Engineer: The target is a plasmid stabilization protein from unclassified Acidobacteriota, possibly just one domain of it: MNVSEPASLELTEAVRWYEERRPGWGSRLFDSVTDALTLIEAYSEIGSVRQGPFSARQFRVRGFPYVIVYRVRSDDIYVVAVAHTSRRPGYWSHRD

The starting nanobody, numbered sequentially along its chain, is: EVQLVESGGGLVQAGGSLRLSCVASGITISKHMLAWYRQPPGNERDWVATIFGTGTDYADSVKGRFTVSRDNAKNTLYLQMNSLEPEDTATYYCWDYKNRIWGQGTLVTVSS

A model of the two together, with the target as the first chain:
């Protein structure tokens, strides 16, 4: 599994944002994302297929308004985004 | 037991450089989101920098001067601090978001 640099940055910003608002909530977000990534690694097709010219899968982060956007590649899983559900759908589509 | 131990602090003149280290035990740092915070004398702890995977993020006050990095083989987090200013004087802490654990801190004093 490979987490892209833009996805890593999105996660670090989100975790800090939650931790600053309430101690322990950044840790909870990180744990929920880690749980989601573990499931995706074990069951790569668990996420819903997003229709479009750049097929990707989405998997919800439990308890938080985020989705993991990822692609299943020939040799690994590539995490494209850790996307807040309020953002425009497909804003990440220019990412590899 | 999870432990984070900072080192590398000291007295340095304005414009100088220091490299801080945070040695971790009880965790594998490559799987964790880690950060540097600092506490100026008499003030609250302020966020400095965060690293997870290949992603790094910095407080505006340190962008372009500070660089966070890690060495997975040594299980060590680093903070390279260049162009130090007196306002950078603080106790610097490393932080693990997963376990919510602080190190004991290392003091950096920047003299004008």
């Amino acid at each position: 599994m490979n987490v892209s640099e833009p996805a890593s940055l999105e996660l670090t910003e989100a975790v800090r944002w939650y931790e600053e608002r309430r101690p322990g909530w950044g840790s909870r977000l990180f744990d929920s994302v880690t749980d989601a990534l573990t499931l995706i690694e074990a069951y790569s097709e668990i996420g819903s297929v997003r229709q479009g010219p750049f097929s990707a899968r989405q998997f919800r982060v439990r308890g938080f308004p985020y989705v993991i956007v990822y692609r299943v590649r020939s040799d690994d899983i590539y995490v494209v985004a850790v996307a807040h559900t309020s953002r425009r759908p497909g804003y990440w589509s220019h990412r590899d | 037991e999870v432990q984070l131990v900072e080192s590398g602090g000291g007295l340095v003149q304005a414009g100088g450089s220091l490299r801080l280290s945070c040695v971790a035990s009880g965790i594998t740092i490559s799987k964790h989101m880690l950060a540097w915070y600092r506490q100026p004398p008499g003030n609250e702890r302020d966020w400095v920098a965060t690293i997870f995977g290949t992603g790094t993020d910095y407080a505006d006050s340190v962008k372009g001067r500070f660089t966070v990095s890690r060495d997975n083989a040594k299980n060590t987090l680093y903070l390279q601090m260049n162009s130090l200013e007196p306002e950078d004087t603080a106790t610097y802490y490393c932080w693990d978001y997963k376990n919510r654990i602080w190190g004991q801190g290392t003091l950096v004093t920047v003299s004008s």

Analyst: Every structure and binding outcome here is computed, not measured.

Engineer: What does R100Q do in the nanobody's CDR3?

Analyst: The variant is predicted to bind more weakly, so R100 stays. Arginine forms a salt bridge with target E19 and lies against G24 and S27. Glutamine hydrogen-bonds to E19 and the G24 backbone and still touches S27, but neutral bonds apparently cannot replace the charge pairing.

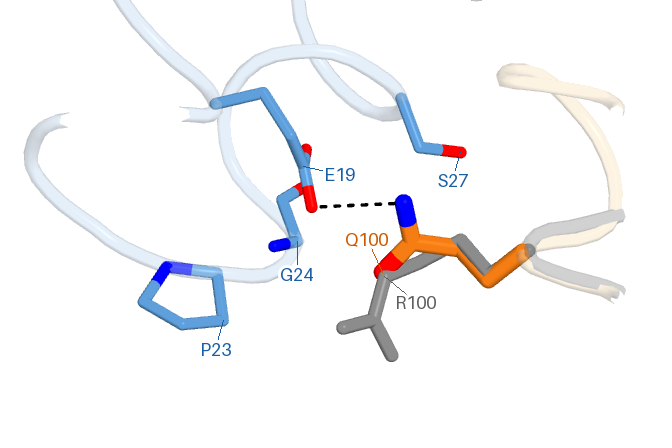
R100Q near target E19, P23, G24 and S27, with the old side chain gray, the new one orange and target residues blue. Here and below, any dashes link polar atoms that lie close in one sampled model; the text follows the consensus of the predictions, so the two can differ.

Engineer: And H32S, in CDR1?

Analyst: Predicted affinity is higher, and this becomes the working design. Histidine only grazes target F30, and serine makes no consistent target contact. Binder F52 gains packing on target T12, so the benefit may be indirect, with a smaller residue letting the neighboring loop settle.

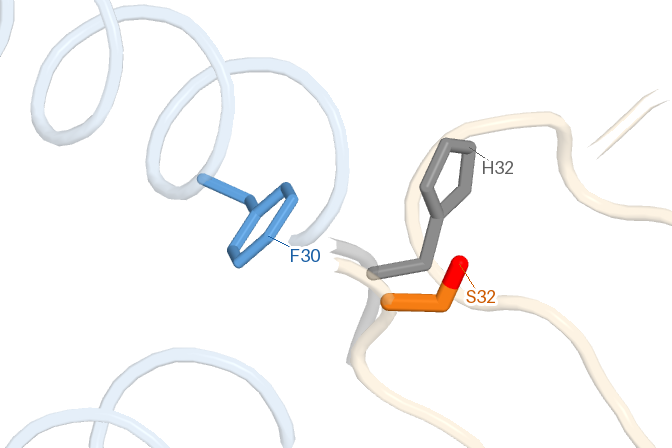
H32S beside target F30.

Engineer: How does K98N in CDR3 fare?

Analyst: The predicted effect is negative, so lysine is kept. It packs on target F30, forms a salt bridge with D31 and makes a backbone hydrogen bond to S27. Asparagine retains only the F30 contact. Binder R100 picks up D31 and binder D57 pairs with target R16, but packing on target T12, R16 and E19 thins, and the rearrangement seemingly falls short.

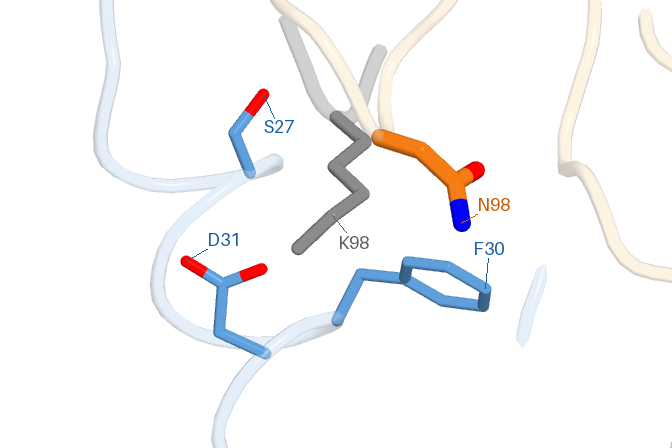
K98N with target S27, F30 and D31.

Engineer: What about its neighbor, with Y97G?

Analyst: That is expected to be a much weaker binder, and it is dropped. Tyrosine rests against target V15, R16 and E19, whereas the variant has no reliable modelled pose. Glycine probably leaves that surface uncovered and may loosen the loop.

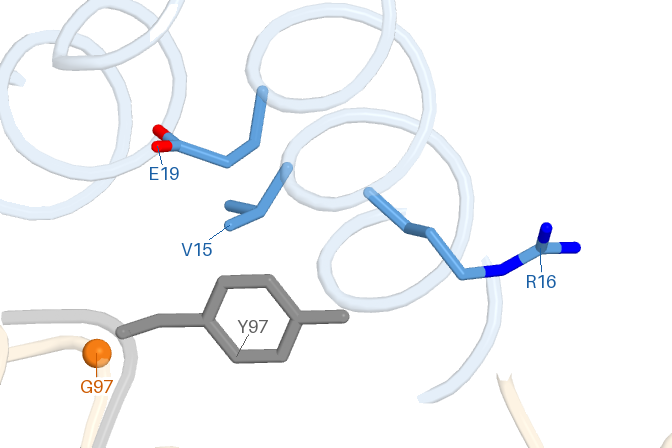
Y97G laid onto the earlier design's pose, with target V15, R16 and E19.

Engineer: What happens with T54R in CDR2?

Analyst: Predicted affinity is essentially unchanged, so threonine remains. It skims target V3, S4, E5 and S8, while arginine hydrogen-bonds to N2 and packs on E5. Contacts at this edge of the site may be too exposed to add much.

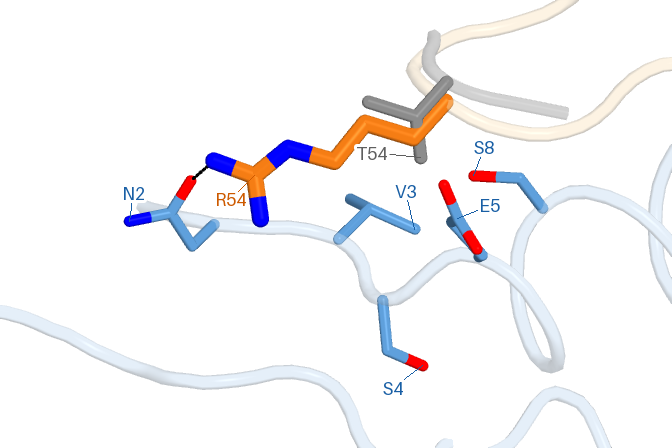
T54R with target N2, V3, S4, E5 and S8.

Engineer: And F52V, in the same loop?

Analyst: It is a far poorer predicted binder, and F52 stays. The ring sits against target S8, L11, T12 and F30. With valine, no dependable pose emerges. Although also hydrophobic, it is probably too short to reach across the patch formed by L11 and F30.

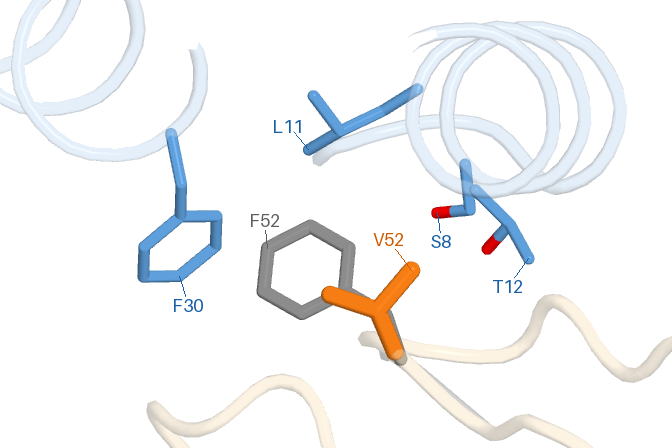
F52V with target S8, L11, T12 and F30.

Engineer: What does T50Y do at the base of CDR2?

Analyst: The predicted effect is strongly negative, and it is set aside. Threonine packs against target T12, while the tyrosine variant cannot be placed with confidence. There may be too little room for a ring against that helix.

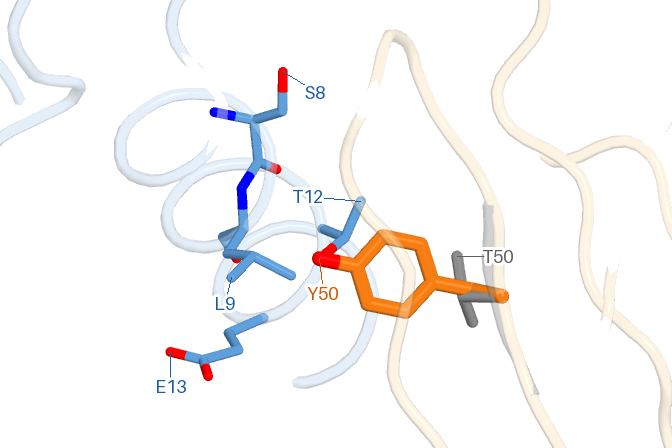
T50Y laid onto the earlier design's pose, with target S8, L9, T12 and E13.

Engineer: Back in CDR3, how about R100Y?

Analyst: This variant is predicted to bind much more weakly, so arginine is retained. Tyrosine keeps contact with target P23 and G24 and both packs on and hydrogen-bonds to E19, but gives up the salt bridge and its S27 contact. Binder Y97 gains a backbone bond to target S27, while binder W95 loses target E19. Together with R100Q, this suggests that positive charge matters here.

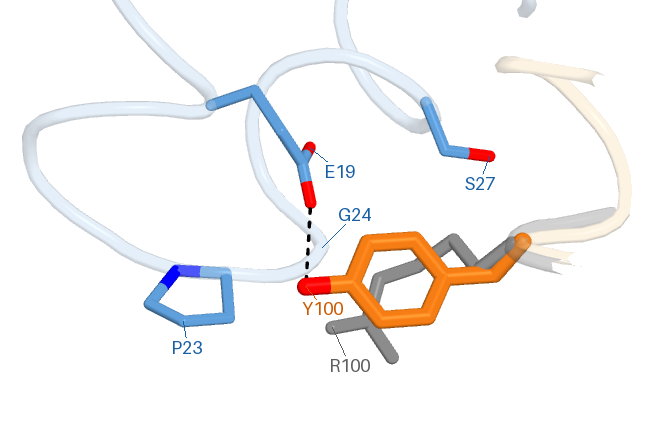
R100Y with target E19, P23, G24 and S27.

Engineer: And T50I?

Analyst: Predicted affinity is far lower, leaving T50 in place. Isoleucine packs on target T12 just as threonine does, so the local contact does not explain the drop. Farther away, binder W95 loses target E19, and binder K98 loses its backbone bond to target S27. Both replacements at position 50 are larger than threonine, so extra bulk may shift the binder's seating.

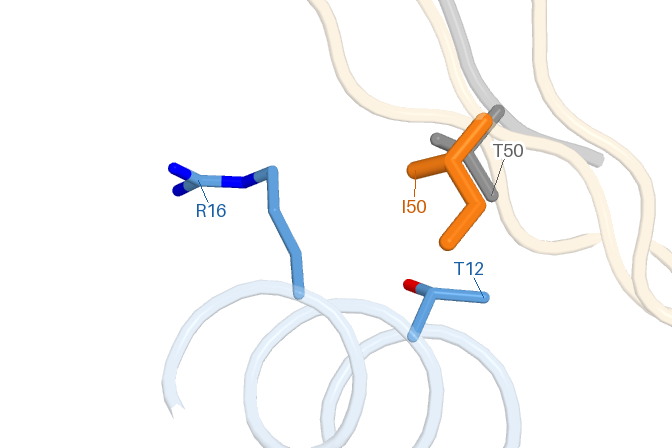
T50I with target T12 and R16.

Engineer: What comes of D57I, in CDR2?

Analyst: It is expected to be a stronger binder and joins H32S in the working design. Aspartate puts a negative charge close to target E13. Isoleucine removes that likely repulsion and packs on T12, E13 and R16, whose side chains offer nonpolar carbons despite their polar groups. Elsewhere, binder T54 gains target E5, and binder Y97 trades target R16 for packing and a backbone bond at S27. Binder F52 and W95 also lose contacts, so the gain may not be purely local.

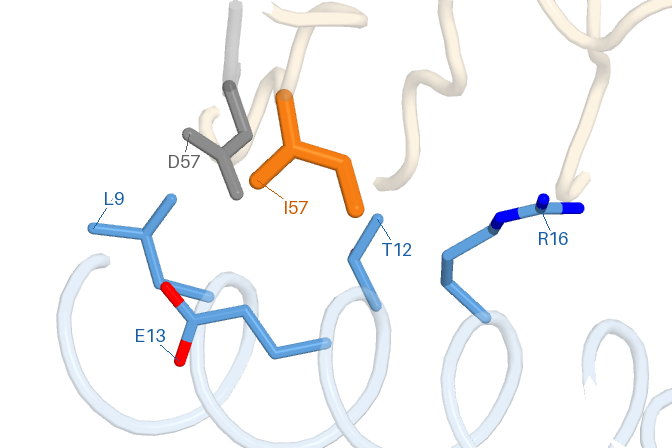
D57I with target L9, T12, E13 and R16.

Engineer: How does G53L in that loop turn out?

Analyst: The predicted effect is sharply negative, so glycine stays. It only brushes target S8, and the leucine variant finds no trustworthy pose. Leucine may crowd the target, or the turn may need a backbone shape that glycine adopts more easily.

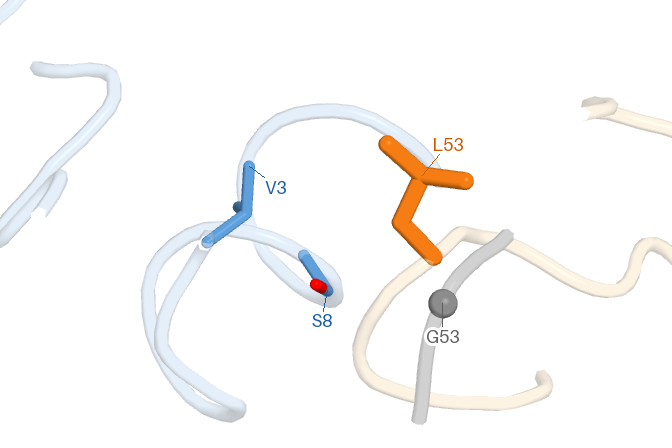
G53L laid onto the earlier design's pose, with target V3 and S8.

Engineer: What about Y97N?

Analyst: Predicted affinity falls steeply, and the mutation is discarded. Tyrosine now packs on target V15, E19 and S27, with its backbone bonded to S27. Asparagine leaves the pose uncertain, suggesting that a small polar group cannot stand in for the broad side chain.

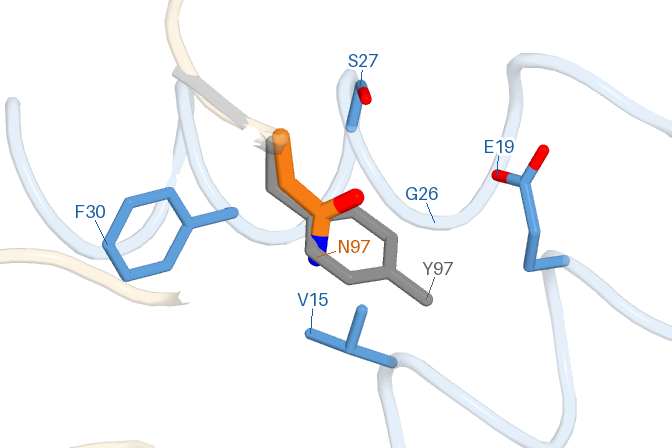
Y97N laid onto the earlier design's pose, with target V15, E19, G26, S27 and F30.

Engineer: And I57F?

Analyst: It is predicted to bind far more weakly, so I57 is kept. Isoleucine fits against target T12, E13 and R16, but phenylalanine yields no convincing pose. Hydrophobicity alone seems insufficient, and the rigid ring may be too large.

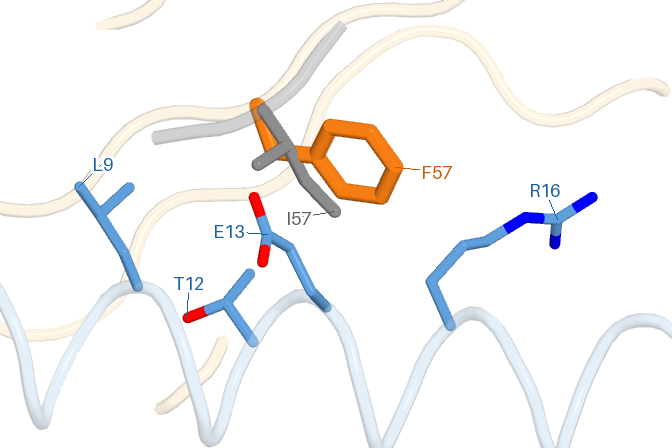
I57F laid onto the earlier design's pose, with target L9, T12, E13 and R16.

Engineer: What does G55S do in CDR2?

Analyst: The predicted effect is about neutral, and it is not carried forward. Glycine lightly touches target S8, L9 and T12. Serine packs on S8 and L9 and hydrogen-bonds to S8 and the L9 backbone, while binder F52 adds a backbone bond to target S8. Those bonds may only repay the cost of stripping water from the polar groups.

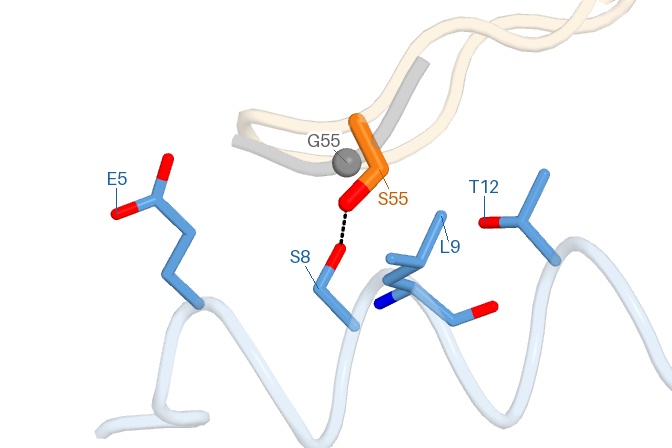
G55S with target E5, S8, L9 and T12.

Engineer: How about Y97F?

Analyst: That is a much poorer predicted binder, so tyrosine stays. Phenylalanine keeps the packing on target V15 and the backbone bond to S27, but no longer packs on E19 or S27. The only chemical difference is the hydroxyl, which seems to help seat the ring, although no hydrogen bond from it is evident.

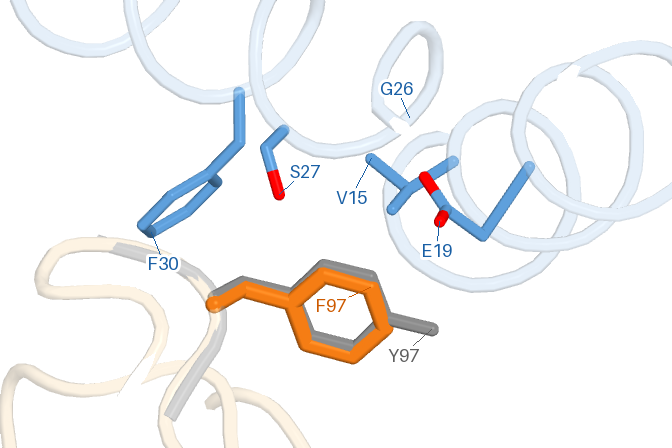
Y97F with target V15, E19, G26, S27 and F30.

Engineer: And G55A?

Analyst: The variant is predicted to bind more tightly and becomes the working design. Where glycine hardly reaches the target, alanine packs on S8 and L9. Its methyl group plausibly fills a small gap without the cost of burying serine's hydroxyl.

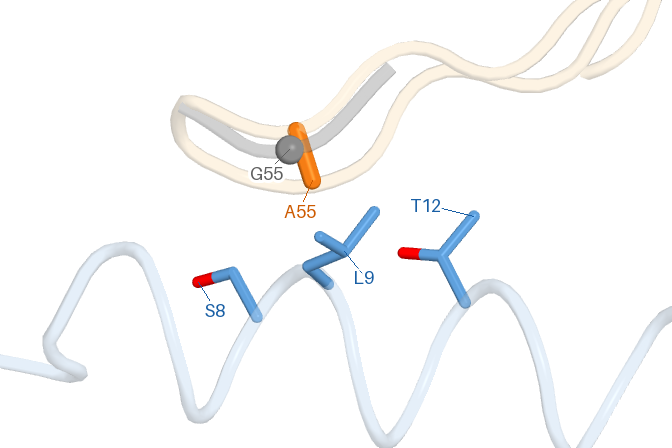
G55A with target S8, L9 and T12.

Engineer: Which design comes out best overall?

Analyst: The one carrying H32S, D57I and G55A. It has a confidently modelled interface and is expected to be a much stronger binder than the start: EVQLVESGGGLVQAGGSLRLSCVASGITISKSMLAWYRQPPGNERDWVATIFGTATIYADSVKGRFTVSRDNAKNTLYLQMNSLEPEDTATYYCWDYKNRIWGQGTLVTVSS

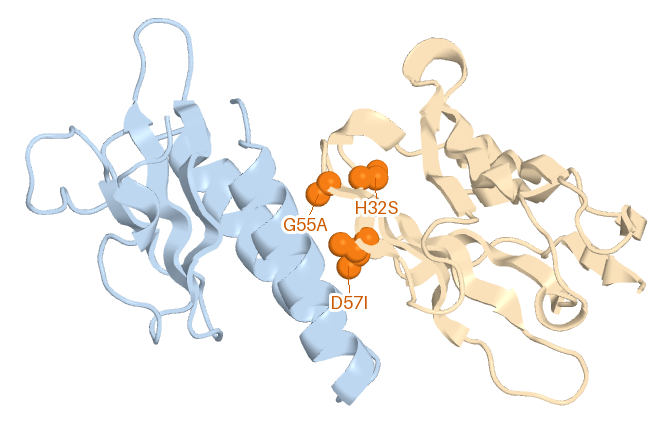
The whole final complex, with the target pale blue, the binder pale orange and side chains that differ from the start as orange spheres.

Engineer: What does this target want from a binder?

Analyst: The predictions favor close-fitting coverage of its helical face. Binder F52 and the untested M33 cover target L11 and F30, while framework W47, also untested, rests on target R16. In the binder, position 52 favors a large hydrophobic ring, and position 97, against target V15, E19, G26 and S27, favors tyrosine over even phenylalanine.

Long, positively charged side chains are preferred at binder positions 98 and 100, though their partners shift. In the final model, K98 packs on target F30, and R100 pairs with target D31 rather than E19.

Elsewhere in the binder, the predictions favor serine at 32, threonine at 50, glycine at 53, alanine at 55 and isoleucine at 57. They argue against negative charge near target E13, added bulk at binder positions 50 and 53, and a ring at 57. Extra hydrogen bonds from binder positions 54 and 55 bring no clear predicted gain.